The target is the TRAP-T-associated universal stress protein TeaD from Methanobrevibacter.

Target sequence: MYNKILLPTDGSEFAEKAEKHALFIAEASGAEIIALSVVETSFSIGLPSDDTIFHINQLLKKESEKNLQRVEKIREEANSNVKMTLKVDEGSPAEVILDNITKENIDLVIMGSSGKSGFDKFIMGSVAEKVVKAAKCSVLLAQ

Starting minibinder sequence: SEEEEKEKAKKVIKEVFDLVEEKYDKDKFKNKEDIEEFMEEVKEIFKKSNLDKDQRKELYKVYLVIKELLLYLVKKKNN

Co-folded model of the target and the binder:
């Protein structure tokens, strides 16, 4: 049984598939969902100006808010009453996801797989690979 | 003065980021070609600012970061 599901989202088609799985499982289990968008901070490294860093972060935060608005829209369109908390964190995506697993007592991560066709094989995204290898809870990769 | 040049640079950088935000809000960055066209506009804005050598170096760093950021955002949407 799951109590708390972490749903990392980047606004991609794969993230939308992951959300549909998360809603289904949360409805079946009574779990709540934390939808997490990560503002990647690597763009600010080496810049001397706090004003420039501020502008970069504002744009990335706007993108993050847009992604979370799309997540909420999908829940509403599905007529779901699942409790969903929208959360924005900053940092390296895999590290932030793993940190949230511990801090929020997450028992299931549902995330999109970055499947890229070629040679009839899926190529797992670098964030998903890192999370699967290090997570201290179950991970479901939605395809 | 040095402080006047820095203040002018901040205003030019803000002008460019305001333009980035406007085009982003209007969904104007759909592919690499859109970004390349916009970055030529940014280059011209920075050239017209006529700032001293130290501030031009700062603007160049900002130019590179904006290009990388926009490419990242377009790649993320298409991934």
């Amino acid at each position: 049984m799951y109590n708390k599901i972490l749903l990392p989202t980047d606004g991609s088609e794969f993230a939308e598939k992951a959300e549909k799985h998360a809603l289904f499982i949360a409805e079946a289990s009574g779990a709540e969902i934390i939808a997490l968008s990560v503002v990647e901070t690597s763009f600010s490294i080496g810049l001397p100006s706090d004003d420039t860093i501020f502008h970069i972060n504002q744009l990335l935060k706007k993108e993050s808010e847009k992604n979370l608005q799309r997540v909420e829209k999908i829940r509403e369109e599905a007529n779901s009453n699942v409790k969903m908390t929208l959360k924005v964190d900053e940092g390296s995506p895999a590290e932030v996801i793993l940190d949230n697993i511990t801090k929020e007592n997450i028992d299931l991560v549902i995330m999109g797989s970055s499947g890229k066709s070629g040679f009839d094989k899926f190529i797992m995204g670098s964030v998903a690979e890192k999370v699967v290898k290090a997570a201290k809870c179950s991970v479901l990769l939605a395809q | 003065s040095e402080e006047e040049e820095k203040e002018k640079a901040k205003k030019v950088i803000k002008e460019v980021f305001d333009l980035v935000e406007e085009k982003y809000d209007k969904d104007k960055f759909k592919n690499k070609e859109d970004i390349e066209e916009f970055m030529e506009e940014v280059k011209e804005i920075f050239k017209k600012s006529n700032l001293d050598k130290d501030q031009r170096k700062e603007l160049y760093k900002v130019y590179l970061v904006i290009k990388e950021l926009l490419l990242y955002l377009v790649k993320k949407k298409n991934n």

Every structure and every change in binding described here is a computed prediction, not a measurement.

The first round puts lysine in place of Glu68, in the binder's third helix, and is flagged for a predicted affinity loss. Glu68 rests against the target's Phe43. The lysine variant has no reliable pose, so its contacts cannot show why reversing this charge is unfavorable. The starting design remains the running best.

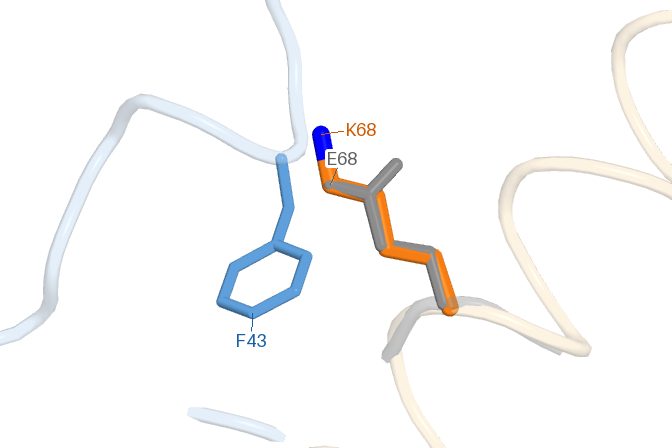
Lysine in place of binder Glu68 near target Phe43, with the old side chain in gray, the new one in orange and target residues in blue. Dashes in these pictures mark polar contacts in a single prediction; only those that persist from model to model count as bonds in the text.

The next mutant has arginine in place of Lys14, in the first helix, and its predicted binding is diminished. Lys14 only grazes the target's His55, and arginine keeps its charge. With no dependable pose for the variant, the cost of this mild swap goes unexplained, and lysine stays.

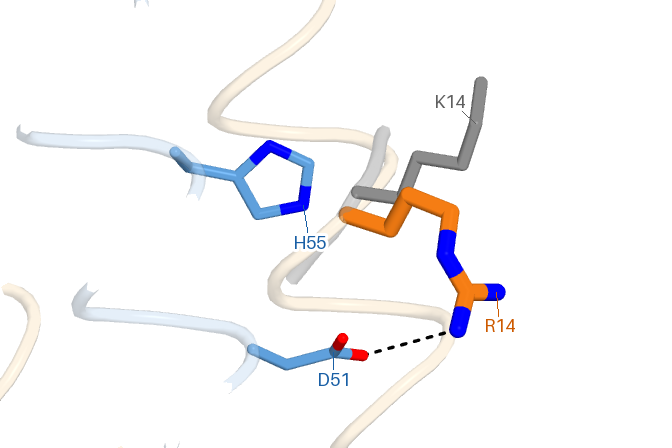
Arginine in place of binder Lys14, with target Asp51 and His55.

With histidine in place of Ile13 and valine in place of Glu58, binding is predicted to be greatly reduced. Ile13, in the first helix, brushes the target's Thr52, while Glu58, in the third, leans on the target's Pro48. The variant cannot be placed with confidence, and either swap could be responsible. Both are dropped.

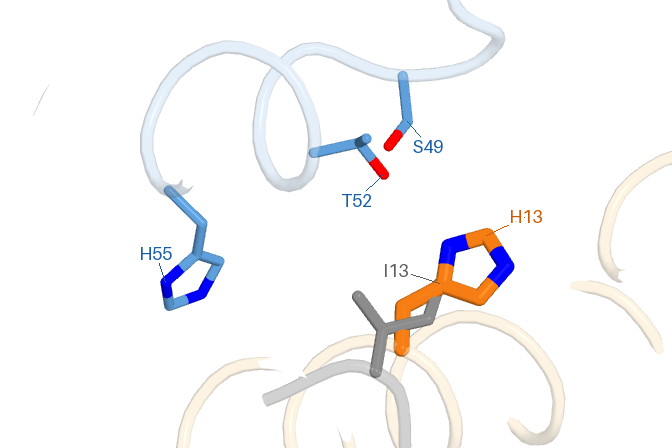
Histidine in place of binder Ile13, with target Ser49, Thr52 and His55.

Carrying arginine in place of Ala9, the binder forms a predicted interaction stronger than that of the running best. Ala9, in the first helix, has no consistent contact, and the longer arginine just reaches the target's Ser49. Meanwhile binder Val62 settles against target Pro48 and Thr52, and binder Lys10 loses its salt bridge to target Asp51. The gain may come from a small change in seating more than from the arginine's own contact. This variant becomes the running best.

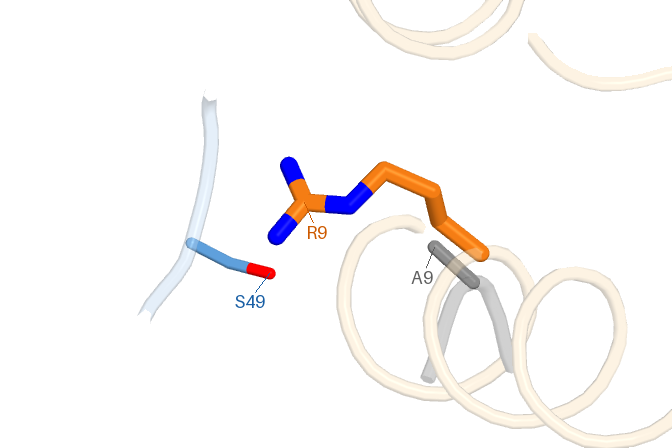
Arginine in place of binder Ala9, with target Ser49.

As a result of putting histidine in place of Phe17, much of the predicted affinity is lost. Phe17 extends from the first helix onto the target's Thr52, His55 and Ile56. Histidine is also aromatic, but it is smaller and more polar, and the variant finds no convincing pose. This patch probably needs a hydrophobic ring, and phenylalanine is retained.

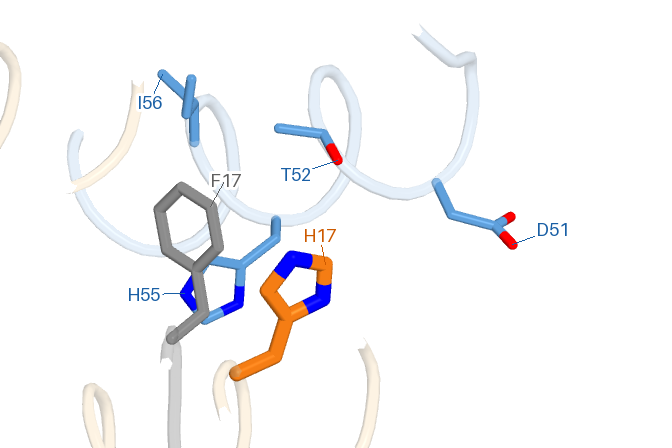
Histidine in place of binder Phe17, with target Asp51, Thr52, His55 and Ile56.

The following round, with arginine in place of Lys10, is flagged for no appreciable change in predicted affinity. Both side chains are positive, and both make only glancing contact with the target's Asp51, which fits the even result. The running best keeps its lysine.

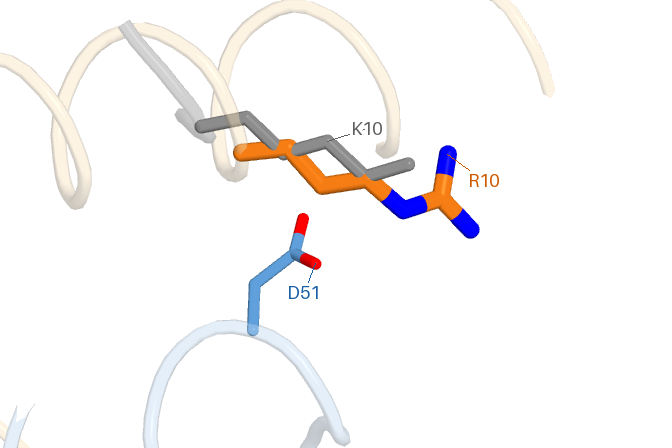
Arginine in place of binder Lys10, with target Asp51.

In the mutant with histidine in place of Leu69, predicted binding is diminished. Leu69, in the third helix, nestles among the target's Phe43, Ile56, Leu59 and Leu60. Histidine keeps most of those neighbors but loses Leu59, which binder Val20 now presses against. A polar ring is likely a poor match for such greasy surroundings, and the swap is set aside.

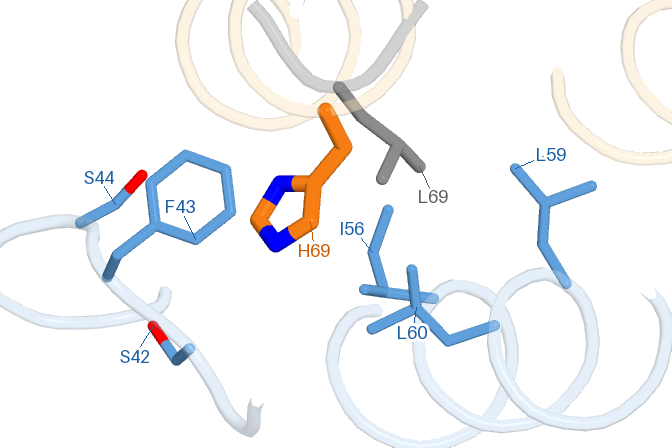
Histidine in place of binder Leu69, with target Phe43, Ile56, Leu59 and Leu60.

With tyrosine in place of Leu69, binding is expected to be sharply reduced. No trustworthy pose emerges. Tyrosine brings more bulk and a hydroxyl to the same hydrophobic cluster on the target, so both this result and the histidine one suggest that the site disfavors polar rings. Leucine stays.

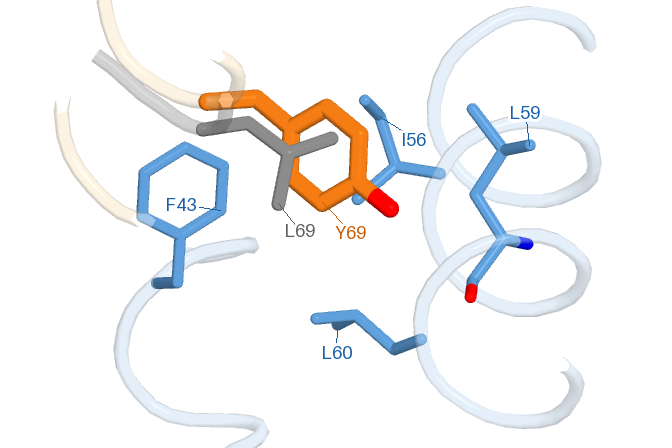
Tyrosine in place of binder Leu69, with target Phe43, Ile56, Leu59 and Leu60.

Carrying alanine in place of Val65, the binder forms a predicted interaction that roughly matches that of the running best. Valine, in the third helix, lies against the target's Leu47 and Ile56, whereas alanine only skims these and Phe43. Binder Val62 comes off target Pro48, but binder Arg9 gains a salt bridge to target Asp51, which may offset the looser packing. The swap is not carried forward.

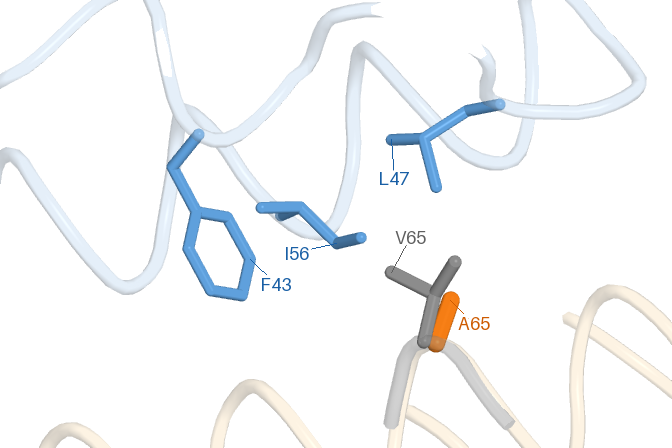
Alanine in place of binder Val65, with target Phe43, Leu47 and Ile56.

As a result of putting glutamine in place of Val20, predicted affinity falls steeply. Val20, in the first helix, touches the target's Leu59 only lightly, yet the variant has no reliable pose. A longer, polar side chain may be hard to accommodate beside that leucine. Valine remains.

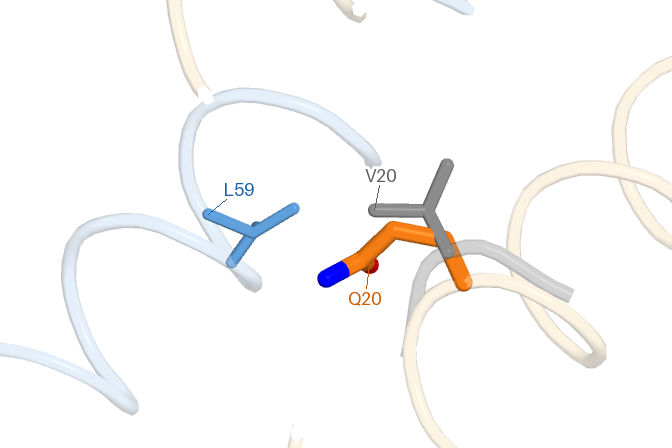
Glutamine in place of binder Val20, with target Leu59.

The next round tries asparagine in place of Glu21 and is flagged for a predicted affinity gain. Glu21, in the first helix, lies along the target's Lys62 and forms a salt bridge with it. The shorter, neutral asparagine makes a hydrogen bond to that lysine instead, and binder Val62 loses its packing against target Pro48. These contacts do not explain the gain, though they suggest that position 21 needs no charge. Asn21 joins the running best.

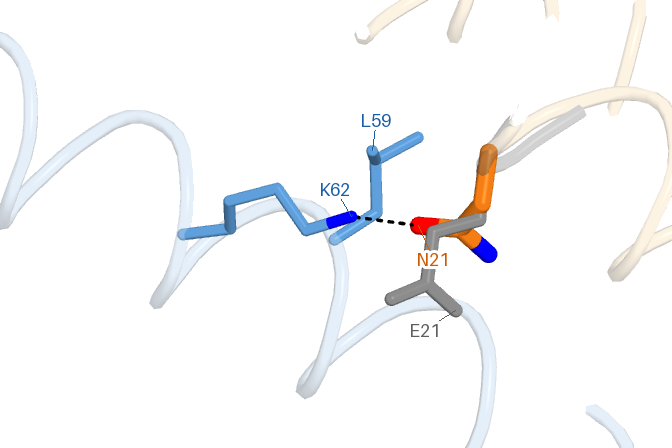
Asparagine in place of binder Glu21, with target Leu59 and Lys62.

In the mutant with glutamate in place of Lys10 and valine in place of Leu69, predicted binding is enhanced. Lys10 rests on the target's Asp51, and glutamate puts a like charge near it, normally a liability. Val69 keeps target Phe43 and Ile56 but falls short of Leu59 and Leu60, while binder Val65 gains contact with Phe43. A compact hydrophobic residue may let the third helix sit more comfortably, but neither swap can be credited alone. Both are carried forward.

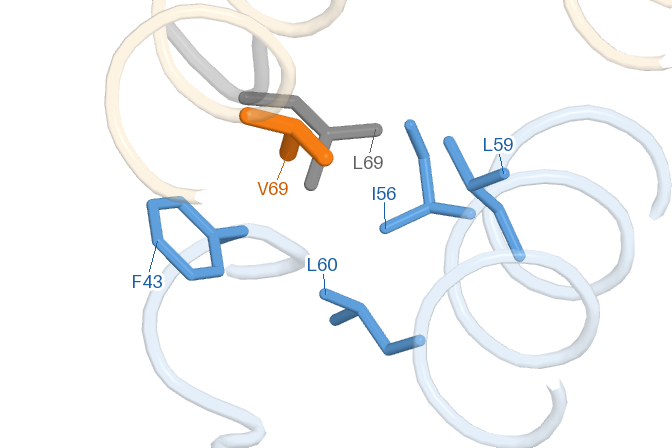
Valine in place of binder Leu69, with target Phe43, Ile56, Leu59 and Leu60.

With phenylalanine in place of Leu73, binding is predicted to be enhanced. Leucine, in the third helix, contacts the target's Leu59 and Glu63, and the broader ring adds Leu60. Binder Val69 shifts from target Ile56 to Leu60, and binder Tyr24 stops packing against Glu63. Binder Glu10 gains a hydrogen bond to target Ser49, and binder Lys76 a salt bridge to target Asp10. Fuller coverage of the target's leucines plausibly underlies the gain, and Phe73 enters the running best.

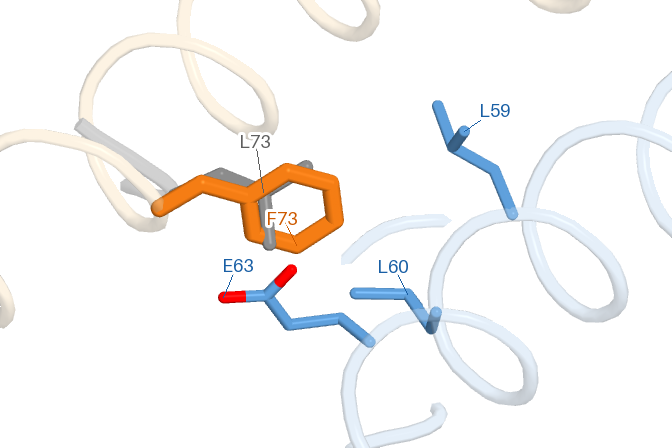
Phenylalanine in place of binder Leu73, with target Leu59, Leu60 and Glu63.

Carrying leucine in place of Tyr24 and arginine in place of Lys76, the binder forms a predicted interaction far weaker than that of the running best. Tyr24, in the first helix, covers the target's Leu59 and Lys62 and hydrogen-bonds to Glu63, while leucine merely brushes Leu59 and Lys66. Arg76 stays against target Asp10 and bonds to its backbone, but its salt bridge moves from Asp10 to Glu63. Binder Asn21 also loses its bond to Lys62. Removing the tyrosine looks costly, though the round does not isolate it. Neither swap is kept.

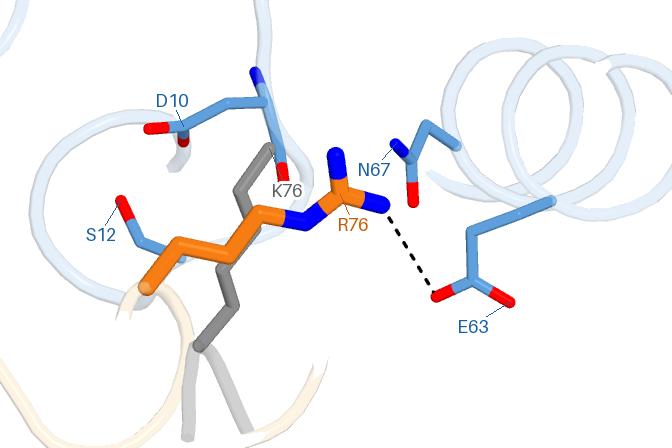
Arginine in place of binder Lys76, with target Asp10, Ser12, Glu63 and Asn67.

As a result of putting asparagine in place of Asp27 and leucine in place of Phe73, predicted affinity is lost. Binder position 27, in a loop, hardly reaches the target's Lys66 with either residue. Leucine at 73 gives up target Leu60, and the binder's links from Glu10 to target Ser49 and from Lys76 to target Asp10 disappear. This mirrors the earlier gain with phenylalanine, although the lost charge at 27 could also contribute. The running best is unchanged.

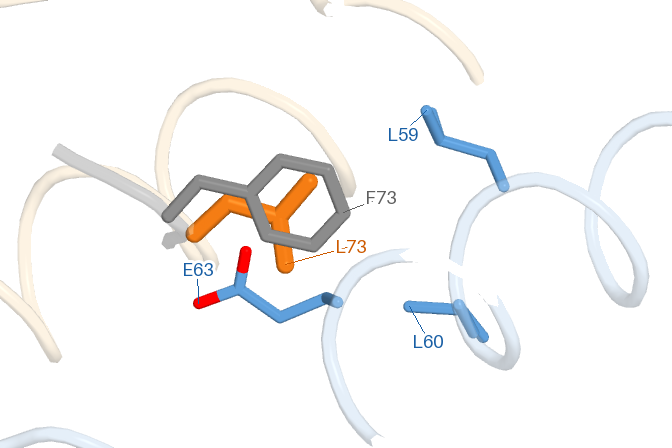
Leucine in place of binder Phe73, with target Leu59, Leu60 and Glu63.

Another round places arginine in place of Phe17 and is flagged for a large predicted affinity loss. Arginine holds on to the target's His55 but lets go of Thr52 and Ile56. The binder also loses its hydrogen bonds to target Ser49 and Lys62, along with Glu58's contact with target Pro48. As with histidine, a more polar residue seems unable to do the phenyl ring's job, so Phe17 stays.

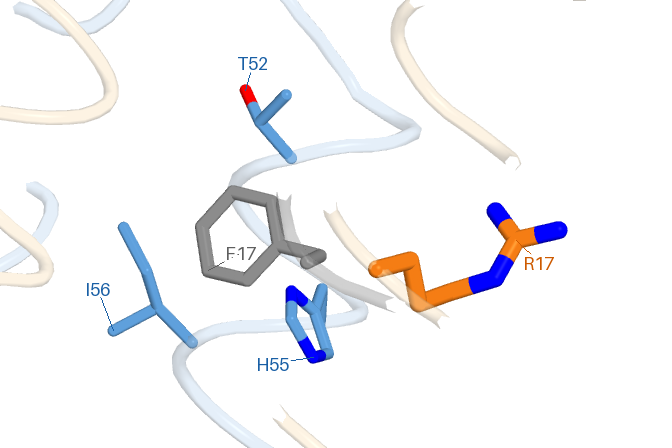
Arginine in place of binder Phe17, with target Thr52, His55 and Ile56.

In the mutant with tyrosine in place of Phe73, predicted binding is greatly diminished. Tyrosine retains the packing on target Leu59, Leu60 and Glu63 and adds hydrogen bonding to the leucines' backbone, while binder Lys77 loses a salt bridge to Glu63. The new bonding may not repay the cost of burying a hydroxyl against a helix whose backbone is already largely satisfied. Phenylalanine is retained.

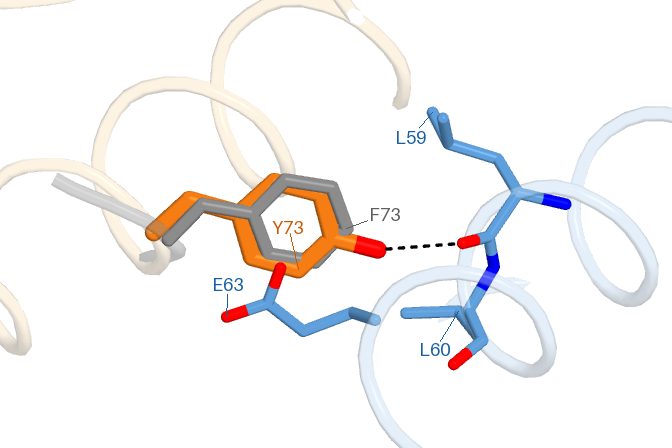
Tyrosine in place of binder Phe73, with target Leu59, Leu60 and Glu63.

With histidine in place of Tyr72 and arginine in place of Lys77, both in the third helix, binding is expected to be enhanced. His72 keeps tyrosine's packing on the target's Phe43 and makes a hydrogen bond to Glu40 that Tyr72 lacks in the running best. Arg77, like lysine, pairs with target Glu63 and sits near the positive Lys66. Binder Glu10 gains a hydrogen bond to target Thr52, and binder Val69 reaches target Leu59. The added contacts may account for the gain, but the two swaps cannot be separated. Both join the running best.

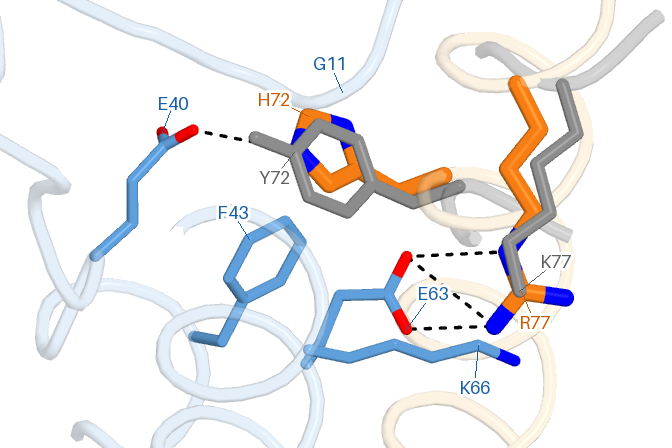
Histidine in place of binder Tyr72 and arginine in place of Lys77, with target Gly11, Glu40, Phe43, Glu63 and Lys66.

Carrying glutamine in place of Phe17 and leucine in place of His72, the binder forms a predicted interaction much weaker than that of the running best. Glutamine removes the ring lying on target His55 and Ile56, and leucine cannot make histidine's hydrogen bond to target Glu40. No credible pose results. The loss agrees with the other swaps at 17, though position 72 may share the blame. Both swaps are discarded.

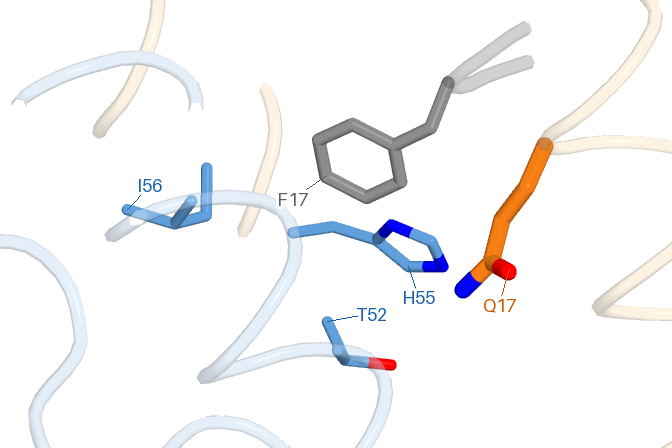
Glutamine in place of binder Phe17, with the variant laid onto the earlier design's pose beside target Thr52, His55 and Ile56.

The best design overall carries Arg9, Glu10, Asn21, Val69, His72, Phe73 and Arg77. It is predicted to bind far better than the starting design, and its interface is modelled with confidence.

Final sequence: SEEEEKEKREKVIKEVFDLVNEKYDKDKFKNKEDIEEFMEEVKEIFKKSNLDKDQRKELYKVYLVIKEVLLHFVKKRNN

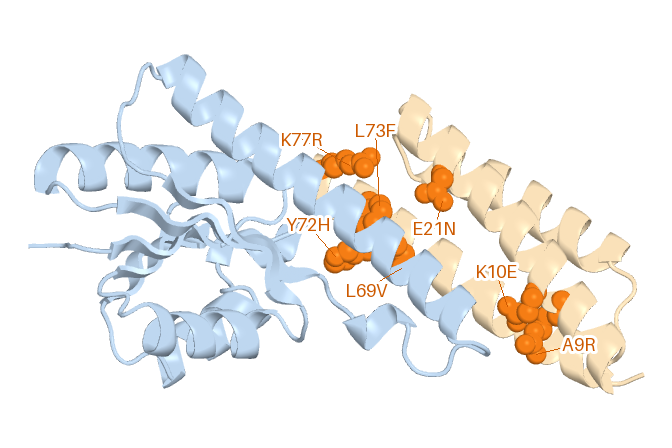
The whole final complex, with the target in pale blue, the binder in pale orange and the side chains that differ from the start as orange spheres.

The predictions favor a binder whose first and third helices cover the target's Phe43, Ile56, Leu59 and Leu60 with nonpolar side chains. They favor phenylalanine at binder position 17, against target His55 and Ile56, and at 73, against target Leu59 and Leu60. Binder positions 20 and 69 suit compact hydrophobic residues such as valine, while 65 tolerates alanine as well.

Around this core, the favored design has polar partners for the target's charged residues: binder Asn21 and Asp25 for Lys62, Tyr24 and Arg77 for Glu63, His72 for Glu40, and Lys76 for Asp10. Most of these are not tested alone. Arginine is preferred to alanine at binder position 9, near target Pro48 and Ser49.

The predictions argue against polar or charged residues at binder positions 17 and 20, histidine or tyrosine at 69, tyrosine at 73, lysine at 68 and arginine at 14. An extra hydrogen bond or salt bridge does not by itself signal better predicted binding, and a close nonpolar fit at the center appears to matter more.